# Designing a minibinder against a DUF4783 protein

The target is a DUF4783 domain-containing protein from Ignavibacteriota.

Target sequence: MKKVLNKYFFVSLLLFLISYLNIYGEDNRESAQRTFAQIETAFTENKIETIVELIDNTTFISLSNGVVGYFSTDQTVNILKKFLEENKPVQFILSNKKTETRKPFATGSFVYINSGIRKQSKVFVSMYLSGENWIIAQITIN

Starting binder sequence: SLNEEARKILEKAMKELWEEDHDLAMAVLRQMIARAKDWSKENQKGFADMLEKVLEDEDDRAELMAMFDFVVN

All structures and binding outcomes here come from computation, not from measurement.

## Mutant 1

What follows from changing the binder's glutamate 63 to aspartate and phenylalanine 70 to tyrosine, both in helix 3?

Prediction: The pair is predicted to be damaging. Neither the starting binder nor this mutant docks convincingly, so contacts cannot explain why. The starting binder remains the current lead.

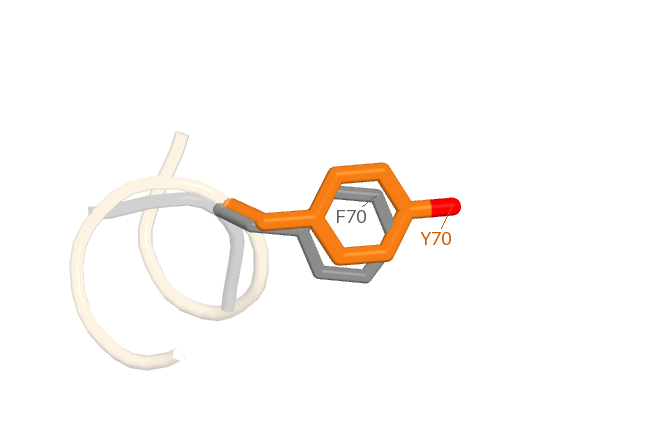
Phenylalanine 70 to tyrosine, old binder overlaid on the new pose, with the old side chain gray, the new orange and target residues blue (none close enough here). Each close-up shows one of several predicted models, with close polar atoms joined by dashes; the text counts only contacts that most of the models share.

## Mutant 2

What about alanine 34 to leucine in helix 1, with methionine 67 to asparagine and phenylalanine 70 to tyrosine in helix 3?

Prediction: These too are predicted to be damaging and are dropped. Again there is no reliable pose to interpret.

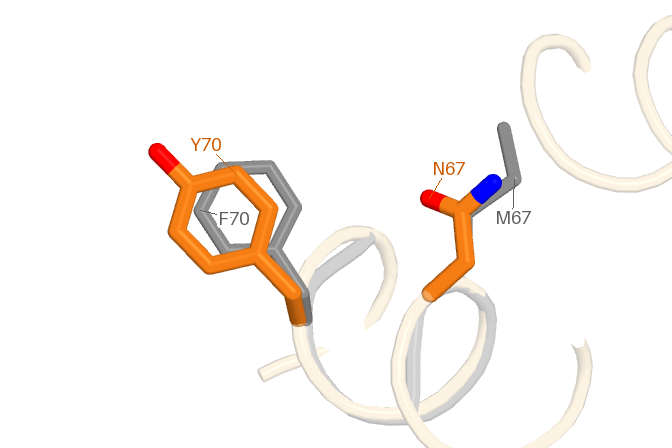
Phenylalanine 70 to tyrosine and methionine 67 to asparagine, old binder overlaid on the new pose, with no target residue nearby.

## Mutant 3

How does the binder fare with arginine 30 to tyrosine in helix 1, plus aspartate 59 to glutamate and alanine 66 to isoleucine in helix 3?

Prediction: The combination is predicted to be damaging and is discarded. Its placement is too uncertain to suggest a cause.

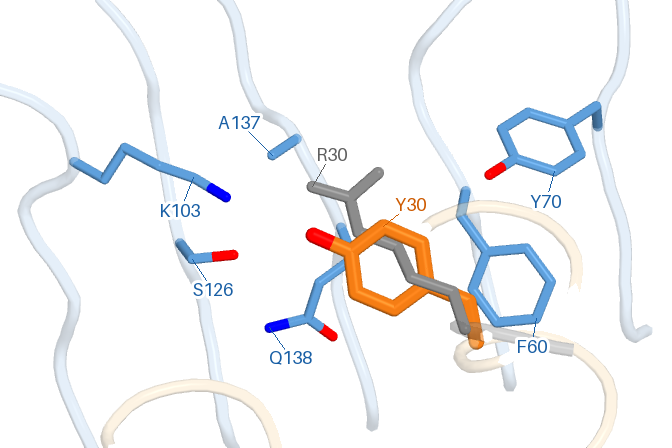
Arginine 30 to tyrosine, with target residues including Phe60, Tyr70 and Gln138.

## Mutant 4

What happens in helix 3 with alanine 62 to valine and glutamate 63 to glutamine?

Prediction: Both together are predicted to be tolerated, with no clear gain, and are not kept. The binder still lacks a dependable pose.

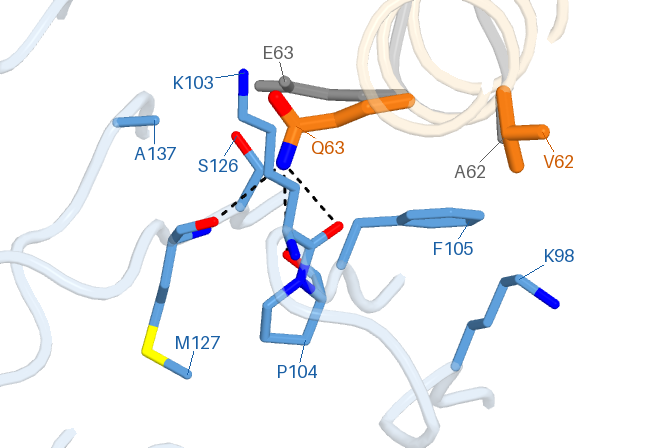
Glutamate 63 to glutamine and alanine 62 to valine, with target residues including Lys103, Phe105 and Ser126.

## Mutant 5

What comes of leucine 17 to histidine in helix 1, with methionine 67 to tyrosine and phenylalanine 68 to leucine in helix 3?

Prediction: This set is predicted to be strongly advantageous and becomes the current lead. A credible pose emerges, with Tyr67 lying against the target's Phe124, Gln138 and Thr140 and hydrogen bonding to that threonine. Tyrosine's ring and hydroxyl plausibly suit this mixed aromatic and polar patch. His17 and Leu68 make no consistent target contact, but may contribute indirectly.

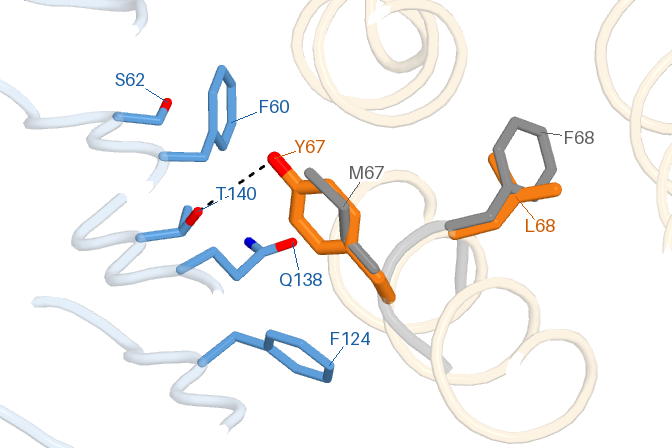
Methionine 67 to tyrosine and phenylalanine 68 to leucine, with target residues including Phe124, Gln138 and Thr140.

## Mutant 6

What is the effect of methionine 26 to isoleucine and alanine 27 to methionine in helix 1?

Prediction: The two are predicted to be advantageous and join the current lead. Position 26 only grazes the target's Tyr70, before and after. Met27 keeps alanine's packing against that ring and adds a hydrogen bond from its backbone, while Ala66 gains contact with the target's Phe124. The helices may sit more snugly, though neither mutation is tested alone.

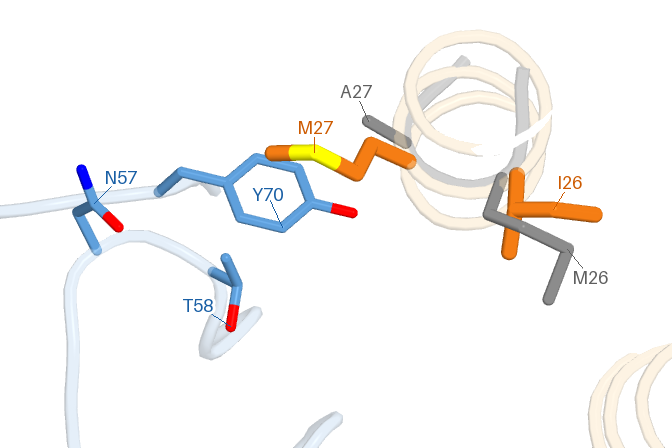
Alanine 27 to methionine and methionine 26 to isoleucine, with the target's Asn57, Thr58 and Tyr70.

## Mutant 7

How does helix 3 respond to aspartate 59 to glutamine and alanine 66 to lysine?

Prediction: The changes are predicted to be strongly damaging and are set aside. Contacts do not explain it: Gln59 still hydrogen bonds to the target's Thr101 and touches Lys103, and Lys66 still meets the target's Phe105 and Phe124. Losing an acid beside a basic loop, or putting a charge against aromatic rings, could be costly.

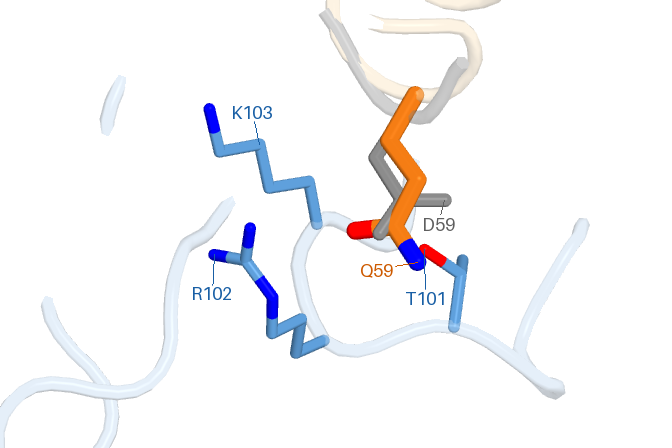
Aspartate 59 to glutamine, with the target's Thr101, Arg102 and Lys103.

## Mutant 8

And aspartate 60 to glutamate with glutamate 63 to lysine, in the same helix?

Prediction: This pairing is predicted to be severely damaging, so the current lead stands. Glu60 preserves the salt bridge to the target's Lys103. Lys63 trades a hydrogen bond to the target's Ser126 for one to the Met127 backbone, and lies against Lys103, where like charges may repel. The binder's Tyr67 also loses its hydrogen bond to the target's Thr140.

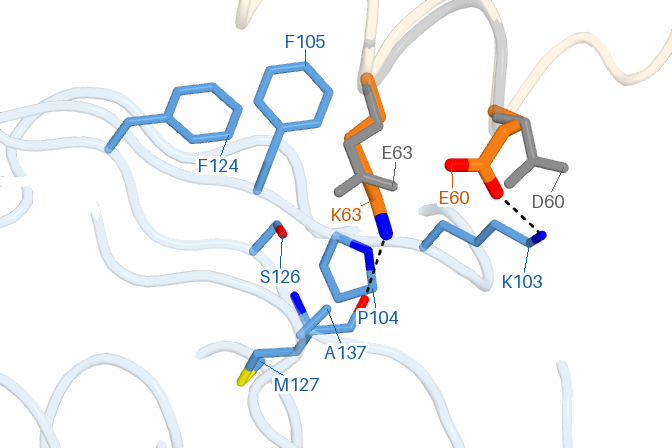
Glutamate 63 to lysine and aspartate 60 to glutamate, with target residues including Lys103, Ser126 and Met127.

## Mutant 9

What if glutamate 63 goes to aspartate and phenylalanine 70 to valine?

Prediction: Shortening both is predicted to be highly damaging, and neither is retained. Asp63 loses the hydrogen bond to the target's Ser126, probably for lack of reach. Phe70 covers the target's Lys122, Val123, Phe124, Thr140 and Asn142, and its backbone hydrogen bonds to Lys122; Val70 meets only Thr107 and Phe124. New hydrogen bonds elsewhere apparently cannot compensate.

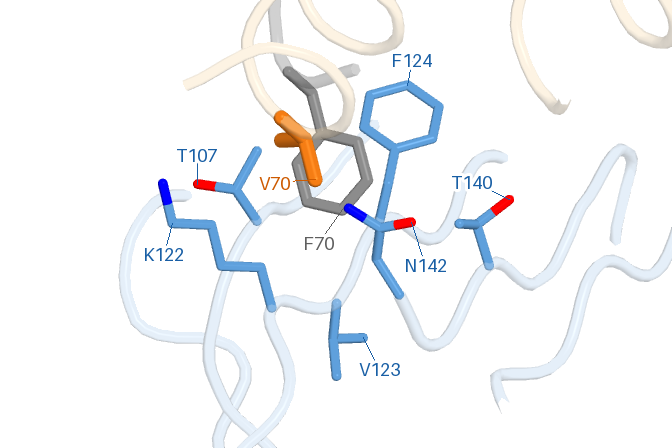
Phenylalanine 70 to valine, with target residues including Thr107, Lys122 and Phe124.

## Mutant 10

What results from methionine 27 to phenylalanine, aspartate 59 to phenylalanine and glutamate 63 to alanine?

Prediction: The trio is predicted to be strongly damaging and is rejected. The binder no longer settles into a trustworthy pose. Removing the acids that hydrogen bond to the target's Thr101 and Ser126 may matter, as may extra bulk beside the target's Tyr70.

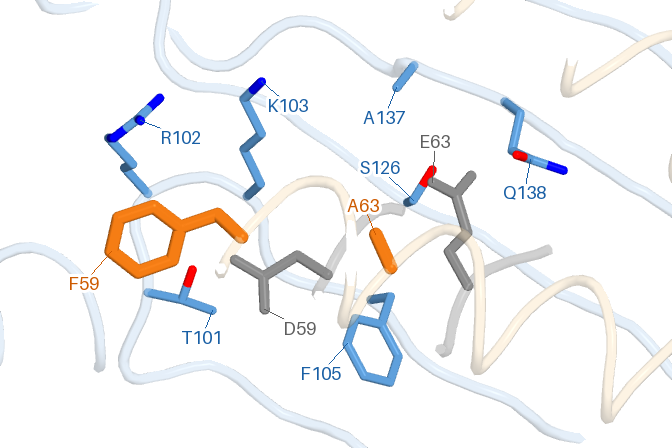
Aspartate 59 to phenylalanine and glutamate 63 to alanine, with target residues including Thr101, Lys103 and Ser126.

## Mutant 11

How do arginine 30 to lysine in helix 1 and methionine 65 to leucine in helix 3 perform?

Prediction: They are predicted to be advantageous and enter the current lead. Lys30 keeps arginine's packing against the target's Phe60 and Gln138 and adds a hydrogen bond to Gln138. Position 65 stays off the interface. However, Gln31 and Ala34 leave the target's Phe60 and Met27 loses its backbone hydrogen bond, so the source of the gain is unclear.

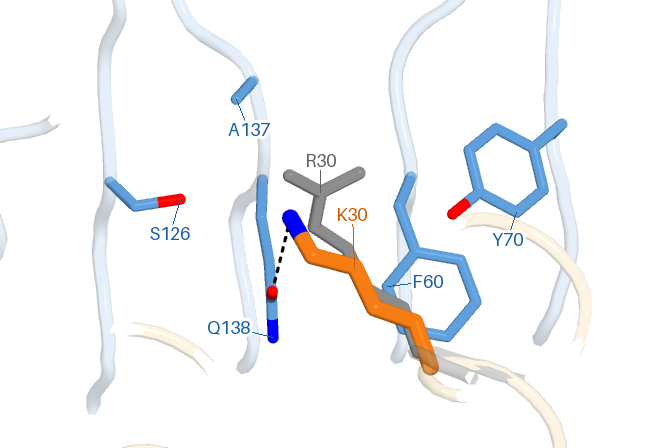
Arginine 30 to lysine, with target residues including Phe60 and Gln138.

## Mutant 12

What about lysine 30 to arginine together with glutamine 31 to leucine?

Prediction: This exchange is predicted to be tolerated, leaving the current lead in place. Arg30 gives up the hydrogen bond to the target's Gln138, while Leu31 touches the target's Phe60 as well as Tyr70, a reasonable setting for a greasy side chain. Met27 regains its backbone hydrogen bond. Gains and losses may cancel.

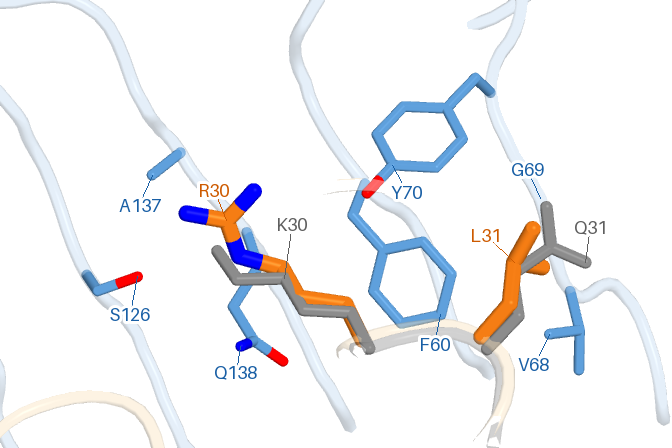
Lysine 30 to arginine and glutamine 31 to leucine, with target residues including Phe60, Tyr70 and Gln138.

## Mutant 13

Where do aspartate 59 to glutamine and phenylalanine 70 to tyrosine leave the binder?

Prediction: Together they are predicted to be very damaging and are not adopted. Gln59 forfeits aspartate's salt bridge to the target's Arg102, though it gains hydrogen bonds to that loop's backbone. The binder's Tyr70 keeps phenylalanine's packing and adds hydrogen bonds to the target's Lys122, Thr140 and Asn142. These may not repay the lost charge or the cost of stripping water from a hydroxyl.

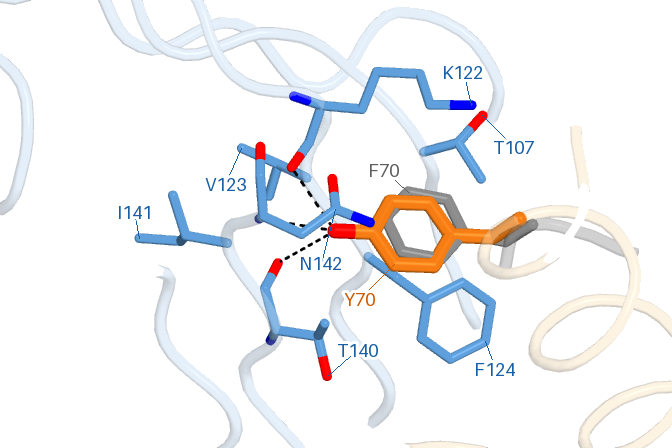
Phenylalanine 70 to tyrosine, with target residues including Lys122, Thr140 and Asn142.

## Mutant 14

What happens with glutamate 63 to lysine and phenylalanine 70 to leucine?

Prediction: The mutant is predicted to be severely damaging to binding and is dropped. Its pose becomes unreliable. Reversing the charge beside the target's Ser126 and removing the ring over the target's Phe124 plausibly weakens two anchors at once.

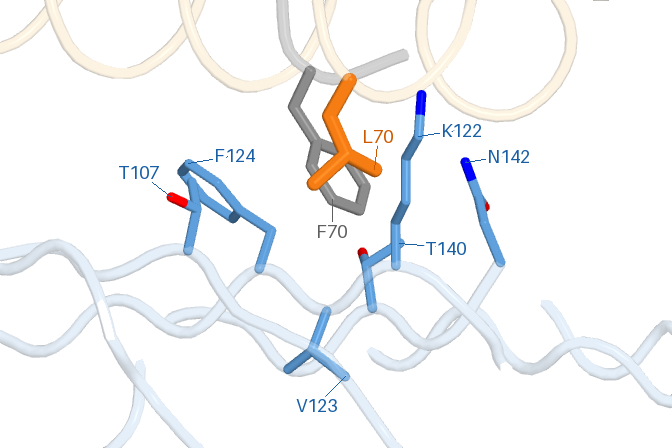
Phenylalanine 70 to leucine, with target residues including Lys122, Phe124 and Thr140.

## Mutant 15

What do methionine 14 to lysine and lysine 30 to arginine do in helix 1?

Prediction: These mutations are predicted to be advantageous, and the current lead takes both. Arg30 keeps its packing but loses lysine's hydrogen bond to the target's Gln138. Met27 now meets the target's Thr58 and hydrogen bonds to its Tyr70, and Gln31 returns to the target's Phe60. Position 14 has no lasting target contact either way. Since arginine's return brings no net gain in mutant 12, Lys14 may help indirectly.

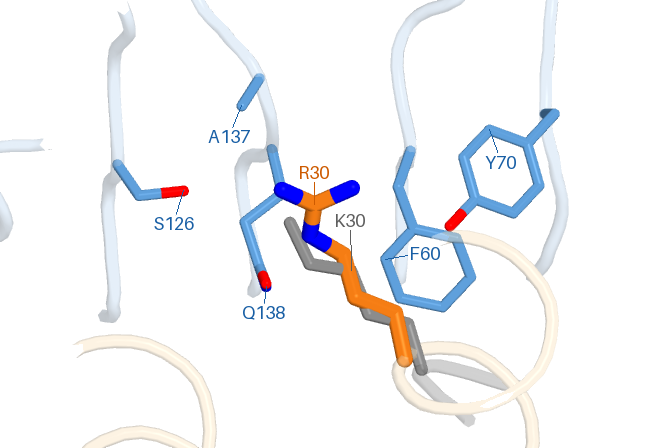
Lysine 30 to arginine, with target residues including Phe60, Tyr70 and Gln138.

## Mutant 16

How does isoleucine 26 to valine combine with phenylalanine 70 to tyrosine?

Prediction: The result is predicted to be damaging, and neither is kept. Val26 loses a marginal contact with the target's Tyr70. The binder's new tyrosine hydrogen bonds to the target's Asn142, but its backbone no longer bonds to the target's Lys122. Tyr67 also loses the target's Phe60 and its hydrogen bond to Thr140, suggesting the hydroxyl at 70 disturbs its neighbor.

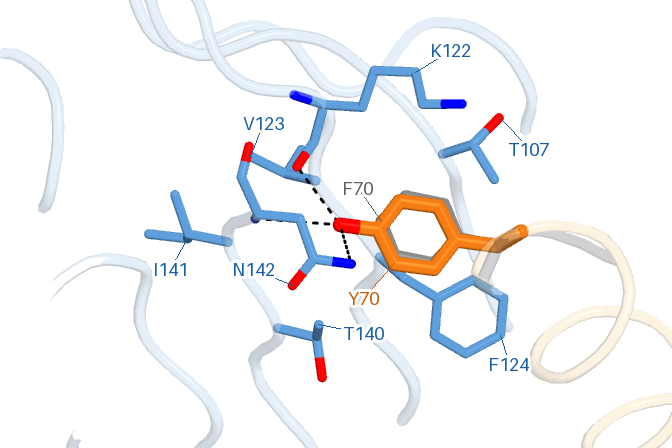
Phenylalanine 70 to tyrosine, with target residues including Lys122, Thr140 and Asn142.

## Mutant 17

What of alanine 6 to aspartate and isoleucine 9 to leucine in helix 1, with asparagine 43 to aspartate in helix 2?

Prediction: All three together are predicted to be tolerated, but are not carried forward. None of these positions engages the target before or after, which fits the lack of change.

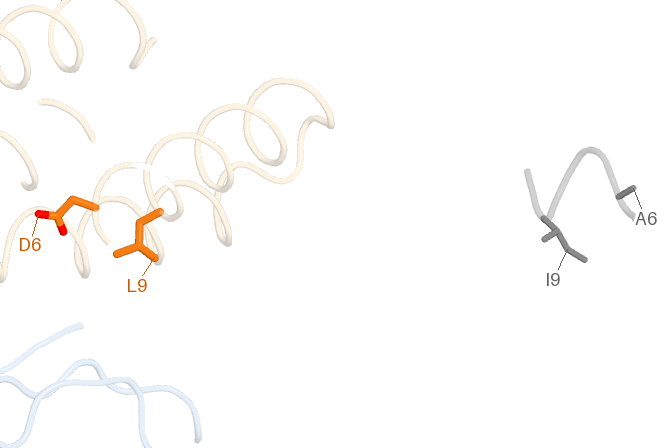
Alanine 6 to aspartate and isoleucine 9 to leucine, old binder overlaid on the new pose, with no target residue nearby.

## Mutant 18

What follows from alanine 62 to glutamate, alanine 66 to glycine and phenylalanine 70 to leucine?

Prediction: This group is predicted to be damaging and is discarded. Glu62 gains a salt bridge to the target's Lys98. However, Gly66 only brushes the target's Phe105 and Phe124, and Leu70 loses the target's Thr140, Asn142 and the backbone hydrogen bond to Lys122. Thinner packing, and perhaps glycine loosening the helix, seem to outweigh the new charge pair.

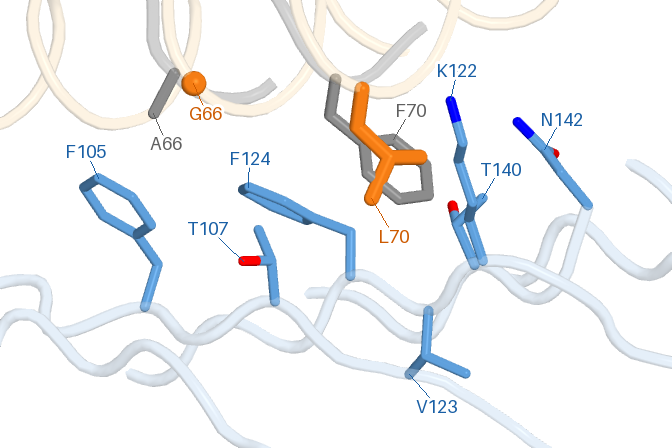
Phenylalanine 70 to leucine and alanine 66 to glycine, with target residues including Phe105, Phe124 and Thr140.

## What the predictions favor

The best design is mutant 15, which builds on mutants 5, 6 and 11. It has a confidently modelled interface and is predicted to bind far better than the starting binder.

Final binder sequence: SLNEEARKILEKAKKEHWEEDHDLAIMVLRQMIARAKDWSKENQKGFADMLEKVLEDEDDRAELLAYLDFVVN

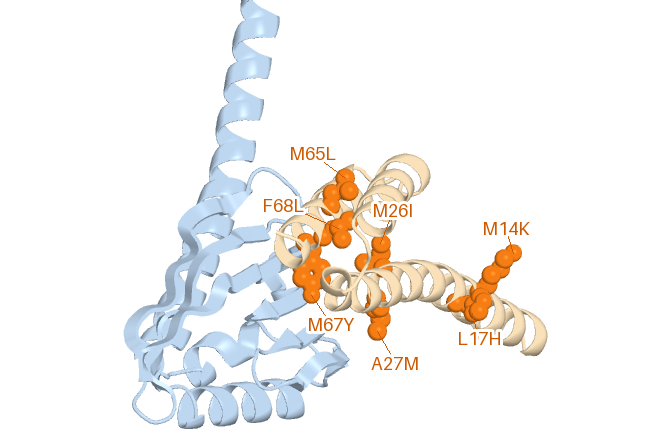
The final complex, target pale blue and binder pale orange, with side chains that differ from the start as orange spheres.

Most mutations are tested in groups, so preferences at single positions are inferences. On helix 3, the predictions favor aromatic rings on the target's strands: Tyr67 against Phe60, Phe124, Gln138 and Thr140, and Phe70 across Lys122 to Phe124, Thr140 and Asn142. Small, nonpolar Ala66 suits the target's Phe105 and Phe124. Acids complete this face, with Asp59 and Asp60 at the target's Thr101 to Lys103 loop and Glu63 reaching its Ser126.

On helix 1, they favor Met27 against the target's Thr58 and Tyr70, and a long basic side chain at 30 against its Phe60 and Gln138. The binder's Gln31 and Ala34 add packing on Phe60.

The predictions argue against removing or reversing the acidic charges, putting lysine or glycine at 66, and replacing Phe70 with either a smaller side chain or tyrosine, even when new hydrogen bonds appear.